A phenylalanine, set in a helix among leucines and valines, marks this site on coenzyme PQQ synthesis protein D (PqqD) from Bacillales. Our binder is a nanobody, numbered sequentially rather than by an antibody scheme. All structures and outcomes here come from computation, with no assay behind them.

Target: MIRRKKNLLEMVPVLKDNLKIDHENQRLIVPRTNLIERFSVRFLKQPSERKIQLDDLGFFVIRHIDGKSTVLELANVVETKLGDKASPVLERLVTFLSILESYDWLKWKEK

Starting binder: QVQLQESGGGLVQPGGSLRLSCAASGFTLSNGVMSWVRQAPGEGREWVSFINWRGGKTYYADSVKGRFTIARDNVKNTLYLLMDSLKSDDTAVYYCAKADSVSSWGGYDYWGQGTQVTVSS

Here is the predicted structure of the unmutated complex.
């Protein structure tokens, strides 16, 4: 049985469970948990968590990733709330989410 | 010095095929994404497709799904767009772009100069 691939716009982004959101400082808090990162914490004295500063637009998107909304639905929310500041919304949103995925901070599920 | 250079564009008849290439130089592709973005005359830029660094996930706009294939050769640091069943609506300048950073929302950090694709009978 050949399974149809879904377009990204129909997928639901989900932040990995080990991330924390620092609402006061608009930061994404990412623990250092893989072997290389644990080495850097233990032997190179790196902090146990990475603090990723987000701009206002990135933070707005991050706090709207609810594990239920599709990329297209998020794009509509961003366009409605942020308008021209976020334009072109779909391209910028897809790029941002894809970068999060590339760092293994985000995964996808089907609707 | 980071550079992206597209090639493989040209004139083709409807129903034809082209393979675009984007050679990357001046950096090692470790994380982030690469994309193909196109701009038709008098239109805004349209996202076409993207692929993550490892080539494990590919995504397509509905307008090209089933006709275009994005691919990547990590050894050659080269991104490809295989375009089949071309239509006049596919006429555009095609750009490759790379994004590495989450600190700047939704932007591409590097852009190529573009390659013209013209689909005309």
């Amino acid at each position: 049985m050949i399974r149809r691939k879904k377009n990204l716009l129909e997928m639901v982004p989900v932040l990995k469970d080990n991330l924390k959101i620092d609402h006061e400082n608009q930061r994404l808090i990412v623990p250092r948990t893989n072997l290389i990162e644990r080495f850097s914490v233990r032997f190179l004295k790196q902090p146990s968590e990475r603090k990723i500063q987000l701009d206002d637009l990135g933070f707005f998107v991050i706090r709207h990733i609810d594990g239920k909304s599709t990329v297209l639905e998020l794009a509509n929310v961003v366009e409605t709330k942020l308008g021209d500041k976020a334009s072109p919304v779909l391209e910028r949103l897809v790029t941002f989410l894809s970068i999060l995925e590339s760092y293994d901070w985000l995964k996808w599920k089907e609707k | 010095q980071v550079q992206l250079q597209e090639s493989g564009g040209g004139l083709v008849q409807p129903g034809g095929s082209l393979r675009l290439s984007c050679a990357a130089s001046g950096f090692t592709l470790s994380n982030g994404v690469m994309s193909w973005v196109r701009q038709a005359p008098g239109e805004g830029r349209e996202w076409v497709s993207f692929i993550n660094w490892r080539g494990g996930k590919t995504y397509y706009a509905d307008s090209v799904k089933g006709r275009f294939t994005i691919a990547r050769d990590n050894v050659k640091n080269t991104l490809y767009l295989l375009m089949d069943s071309l239509k006049s609506d596919d006429t555009a300048v095609y750009y490759c772009a790379k994004a590495d950073s989450v600190s700047s929302w939704g932007g591409y950090d590097y852009w190529g100069q573009g390659t013209q694709v013209t689909v005309s009978s």

That phenylalanine is target F96. Binder W105, in the CDR3 loop, lies against it and against target L57, V61 and L93. CDR1 meets target S102, while CDR2 reaches target L8 and W108. Each trial is compared with the working design, the best binder so far.

## Trial 1: D100E

Would D100E in CDR3 tighten or loosen the predicted grip on the target?

Result: Tighten it, and the mutation is kept. Both residues hydrogen-bond to target Y103 through their backbone, so the contacts do not explain the gain.

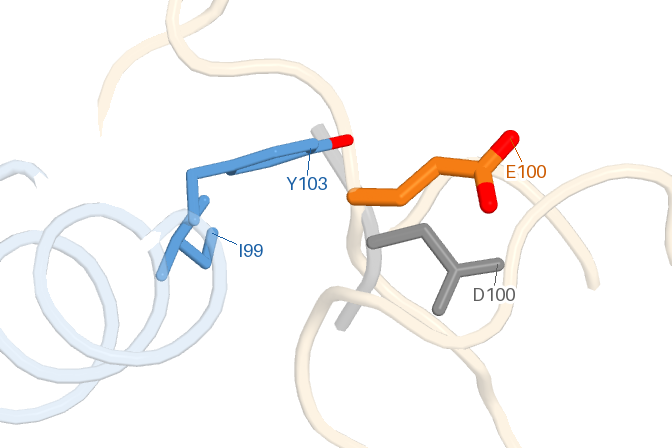
D100E beside target I99 and Y103, with the old side chain gray, the new one orange and target residues blue. Dashes in these pictures mark polar contacts in a single prediction; a bond that most other predictions lack is treated as absent in the text.

## Trial 2: S103T

Assume S103T is introduced in CDR3. Is binding predicted to drop?

Result: No, it is predicted to stay level, so serine remains. A backbone-to-backbone hydrogen bond with target D55 gives way to faint contact with target Q53 and D55, at no evident cost.

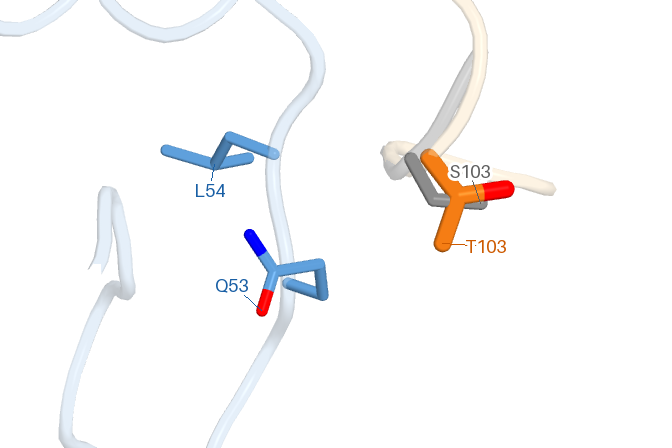
S103T near target Q53 and L54.

## Trial 3: A99I

What happens to binding with A99I in CDR3?

Result: Predicted binding goes down, and we keep alanine. It rests against target I99, whereas the isoleucine variant cannot be placed reliably. There may be too little room for a larger, branched side chain.

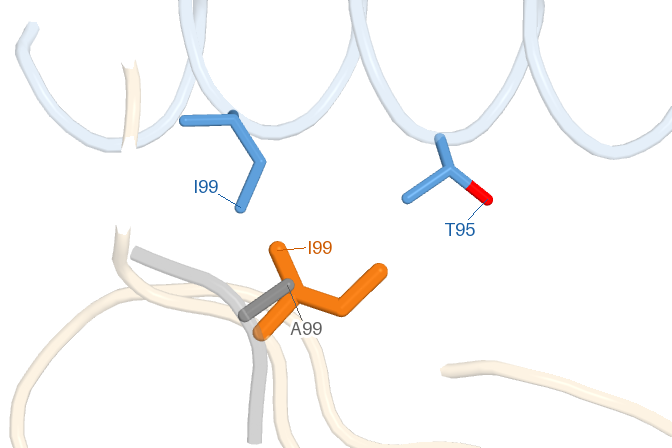
A99I with target T95 and I99.

## Trial 4: K57F

Would K57F in CDR2 strengthen or weaken the modelled hold?

Result: Strengthen it, so F57 joins the working design. Lysine forms a salt bridge with target E101; phenylalanine instead nestles against target K6, L8, M11 and W108. Covering this largely nonpolar patch appears to be worth more than the charge pair.

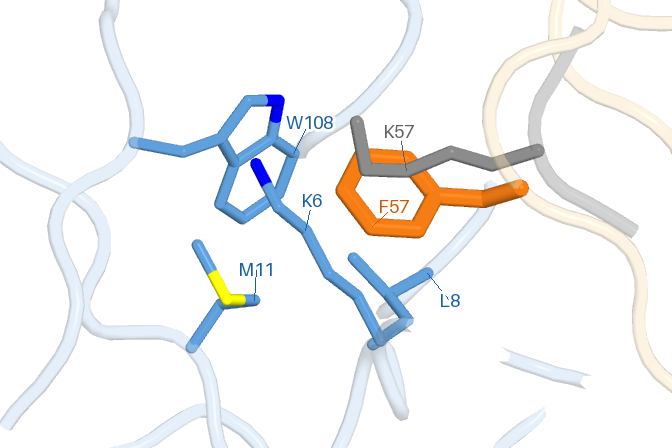
K57F among target K6, L8, M11 and W108, with the old binder overlaid on the new pose.

## Trial 5: S103T

Suppose we try S103T with F57 in place. Is binding expected to fall?

Result: No, it is expected to hold steady, and serine stays. Threonine again loses the backbone bond to target D55. Binder W47 picks up target L90 and binder Y108 bonds to target E91, without net benefit.

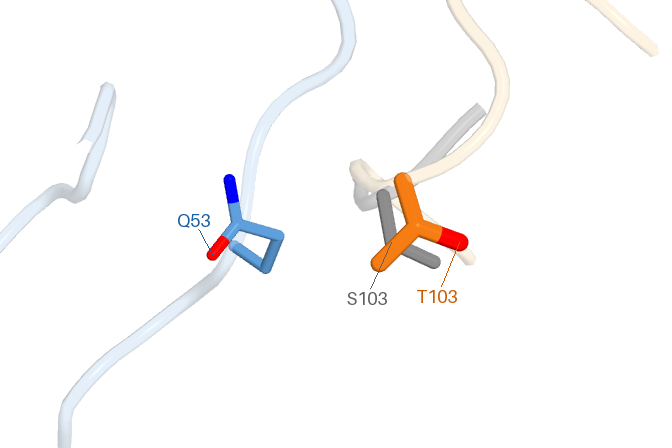
S103T beside target Q53.

## Trial 6: G32N

How does binding respond to G32N in CDR1?

Result: Computed binding stays put, so glycine remains. Its backbone hydrogen bond to target S102 disappears, and asparagine finds no lasting partner. New contacts elsewhere, including binder V33 against target I99, may compensate.

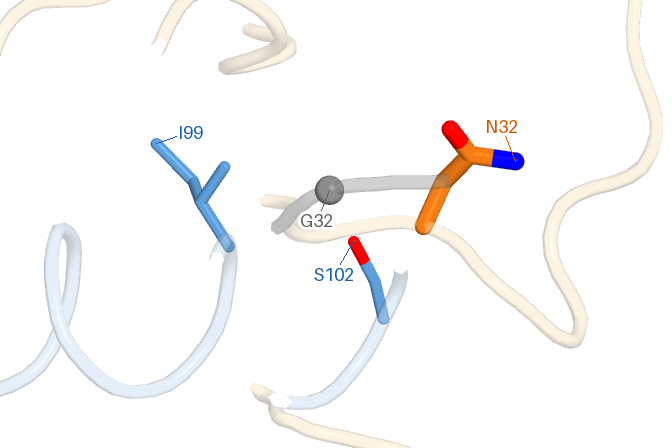
G32N near target I99 and S102.

## Trial 7: N52K

Would N52K in CDR2 tighten or loosen the predicted grip?

Result: Loosen it, and the mutation is dropped. Asparagine only grazes target S98 and E101, while lysine makes a salt bridge with that glutamate. But binder F57 loses target W108, suggesting that accommodating lysine disturbs more valuable packing.

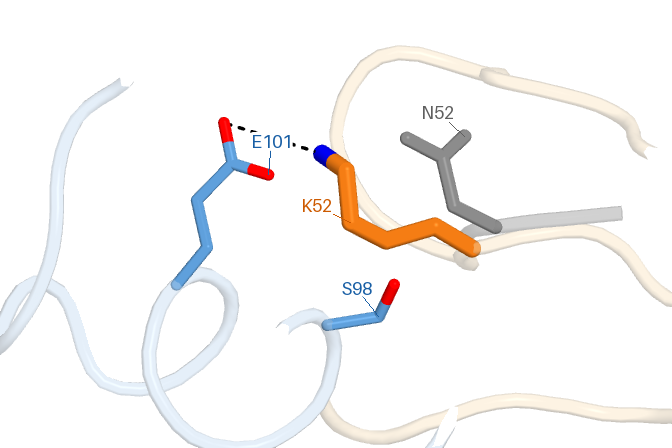
N52K with target S98 and E101.

## Trial 8: F57S

Assume we make F57S. Is binding predicted to drop?

Result: Yes, it is predicted to drop, so F57 stays. Small, polar serine keeps none of the ring's contacts with target K6, L8, M11 and W108. Neighbouring binder residues gain contacts, but apparently cannot replace the ring.

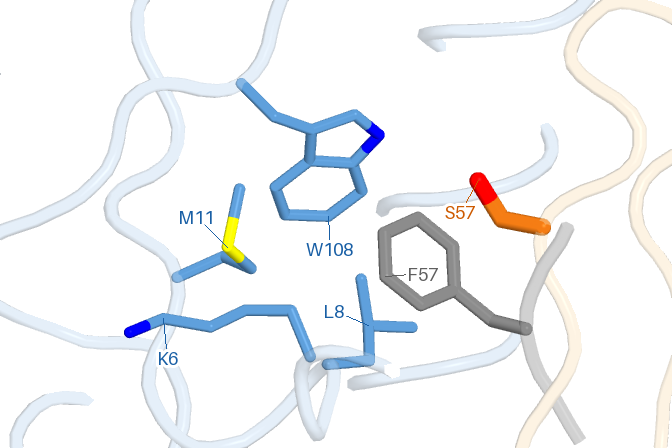
F57S facing target K6, L8, M11 and W108.

## Trial 9: G55D

What happens to binding with G55D in CDR2?

Result: Predicted binding is about the same, and we keep glycine, which has no stable contact. Aspartate lies against the like charge of target E101. New hydrogen bonds from binder N52 and R54 to the target backbone may offset the repulsion.

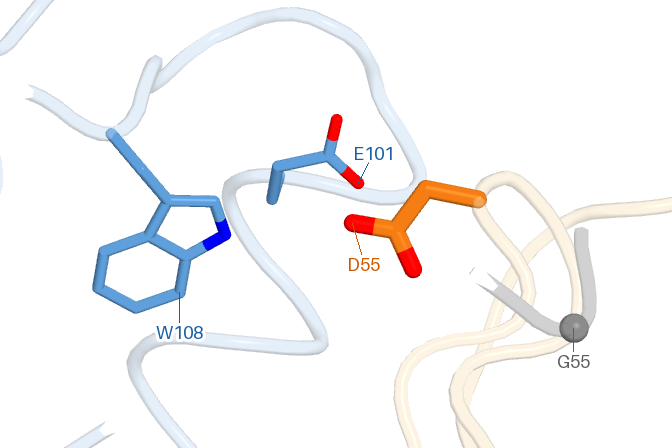
G55D near target E101 and W108, with the old binder overlaid on the new pose.

## Trial 10: N31W

Would N31W in CDR1 firm up or relax the modelled hold?

Result: Neither, likely, so asparagine stays. It touches target S102 and Y103, whereas tryptophan settles on nothing. Binder G32 also loses its bond to target S102, although binder W53 now meets that serine.

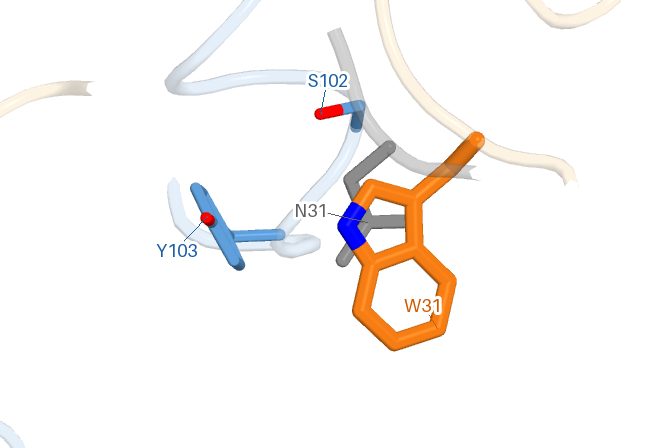
N31W beside target S102 and Y103.

## Trial 11: F50W

Suppose CDR2 carries F50W. Is binding expected to weaken?

Result: No, it is expected to stay level, and F50 remains. Both rings cover target V94 and S98, and tryptophan also reaches target L8. This surface seems to accept either aromatic.

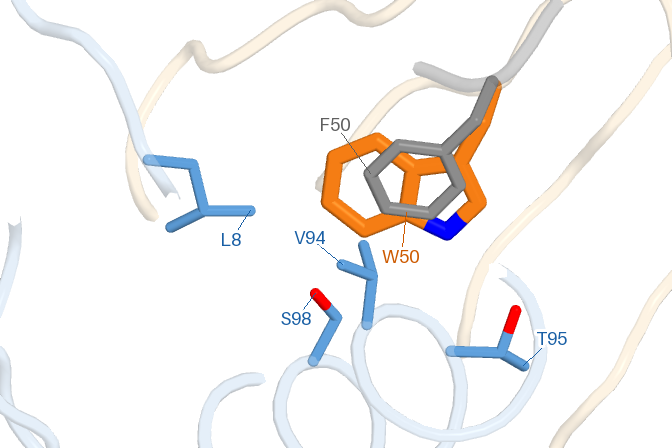
F50W with target L8, V94, T95 and S98.

## Trial 12: E100L

What becomes of binding in the E100L variant?

Result: Computed binding hardly moves, so glutamate stays. Leucine preserves the backbone bond to target Y103, suggesting that negative charge is dispensable here.

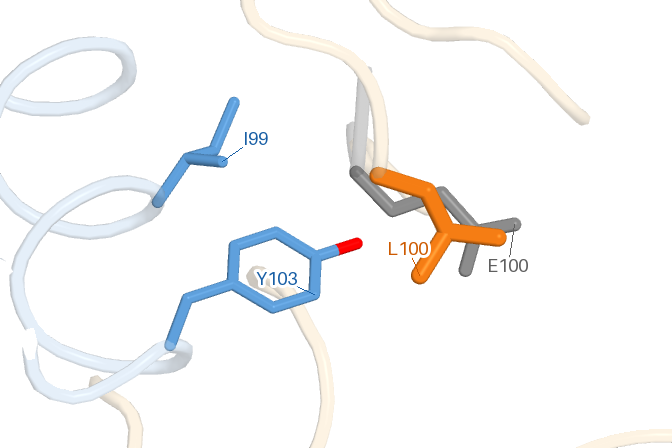
E100L beside target I99 and Y103.

## Trial 13: W105F

Would W105F in CDR3 tighten or loosen the predicted grip?

Result: Tighten it, and F105 is carried forward. The smaller ring still contacts target L57, G58, V61, R92, L93 and F96, while its backbone bonds to target R92 as well as D55. It may seat the loop better, though binder R54 and G55 also gain hydrogen bonds to target E101.

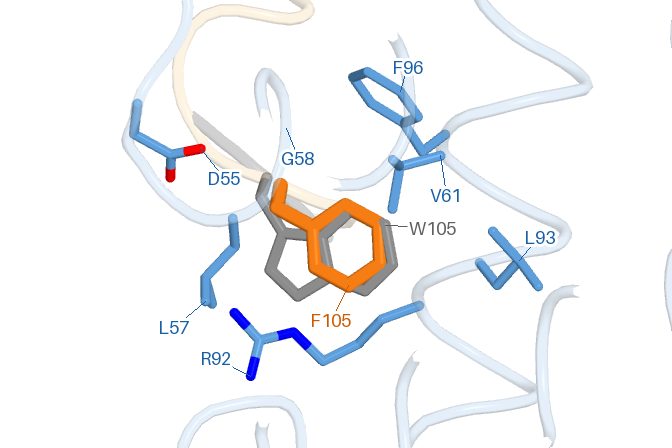
W105F among target D55, L57, G58, V61, R92, L93 and F96.

## Trial 14: G55S, S103E, S104N, Y108P

Assume G55S in CDR2 accompanies S103E, S104N and Y108P in CDR3. Is binding predicted to drop?

Result: Yes, it is predicted to fall, and none is kept. Binder positions 55, 103 and 108 lose hydrogen bonds to target E101, D55 and T95, respectively, while N104 only brushes the target. Any of these changes could contribute.

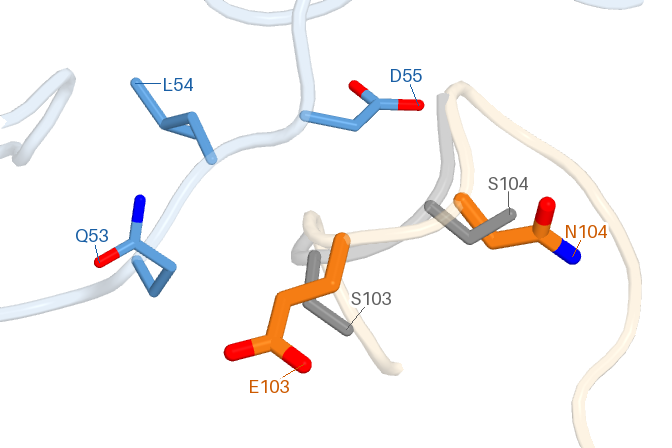
S103E and S104N near target Q53, L54 and D55.

## Trial 15: G55D, S103E, F105W, Y108F

What happens to binding when G55D, S103E, F105W and Y108F come together?

Result: Predicted binding goes down, so the working design stands. Binder D55 bonds to target W108 but sits near target E101, and binder E103 loses the backbone bond to target D55. Binder F108, lacking tyrosine's hydroxyl, lets go of target T95. F105W reverses an earlier gain, but we cannot apportion the loss.

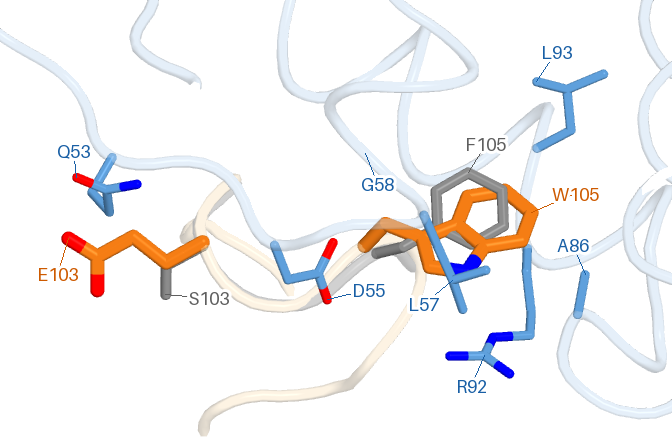
F105W and S103E with target Q53, D55, L57, R92 and L93.

## Trial 16: G32A

Would G32A in CDR1 strengthen or weaken the modelled hold?

Result: Probably neither, and glycine remains. Alanine, like asparagine, gives up the backbone bond to target S102, which again looks expendable.

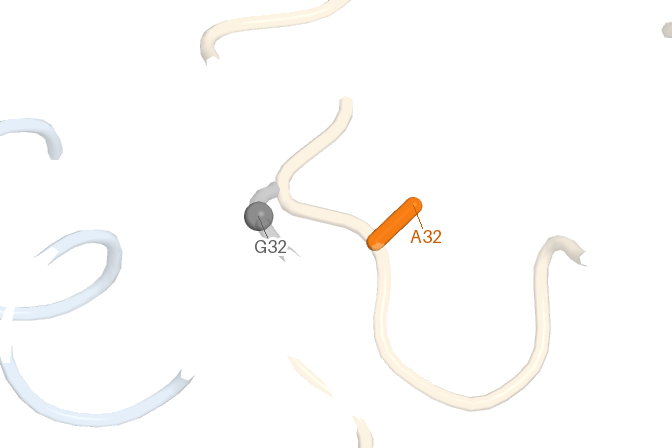
G32A, with the old binder overlaid on the new pose and no target residue close enough to draw.

## Trial 17: R54K, S103R, S104R, G107T

Suppose R54K in CDR2 joins S103R, S104R and G107T in CDR3. Is binding predicted to drop?

Result: No, it is predicted to rise, and all are kept. Binder K54 retains the salt bridge to target D104 but loses a hydrogen bond to target E101. Binder R103 keeps the backbone bond to target D55 and adds packing against target Q53. Binder R104 and T107 merely skim the surface. Added positive charge near target D55 may help, but no mutation can be credited alone.

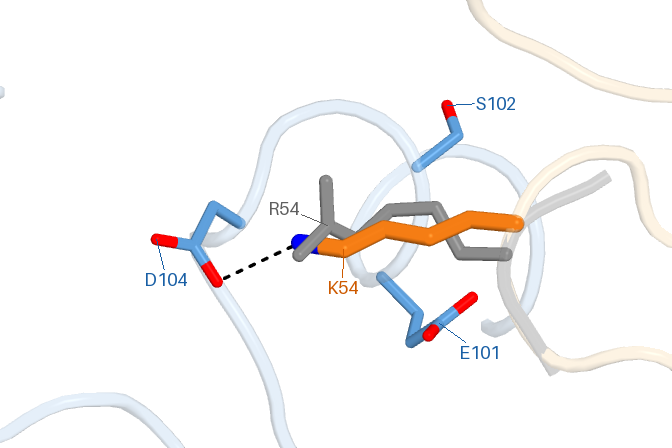
R54K beside target E101, S102 and D104.

## What does this target want?

The best design carries R54K, K57F, D100E, S103R, S104R, W105F and G107T. It is predicted to bind far better than the starting binder, with moderate confidence in its modelled interface.

Final binder: QVQLQESGGGLVQPGGSLRLSCAASGFTLSNGVMSWVRQAPGEGREWVSFINWKGGFTYYADSVKGRFTIARDNVKNTLYLLMDSLKSDDTAVYYCAKAESVRRFGTYDYWGQGTQVTVSS

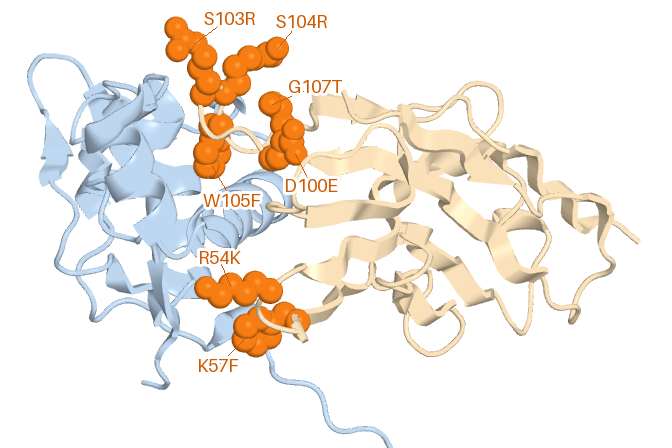
The final complex, with the target pale blue, the binder pale orange and the changed side chains as orange spheres.

The predictions favor aromatic rings on two largely nonpolar patches. At binder position 105, phenylalanine outperforms tryptophan against target L57, V61, L93 and F96. At binder position 57, it outperforms lysine and serine, covering target L8, M11 and W108.

Elsewhere on the binder, they favor small alanine over isoleucine at 99 and glutamate over aspartate at 100, where leucine does about as well as glutamate. Either tested aromatic serves at 50, and positions 31 and 32 tolerate change. More tentatively, they favor positive side chains at 54, 103 and 104, near target D104 and D55, and a tyrosine at 108 that hydrogen-bonds to target T95.

They disfavor lysine at binder position 52, despite its salt bridge, and the combinations that put glutamate at 103 while replacing Y108. On this target, a new charge pair appears a poor trade for aromatic packing.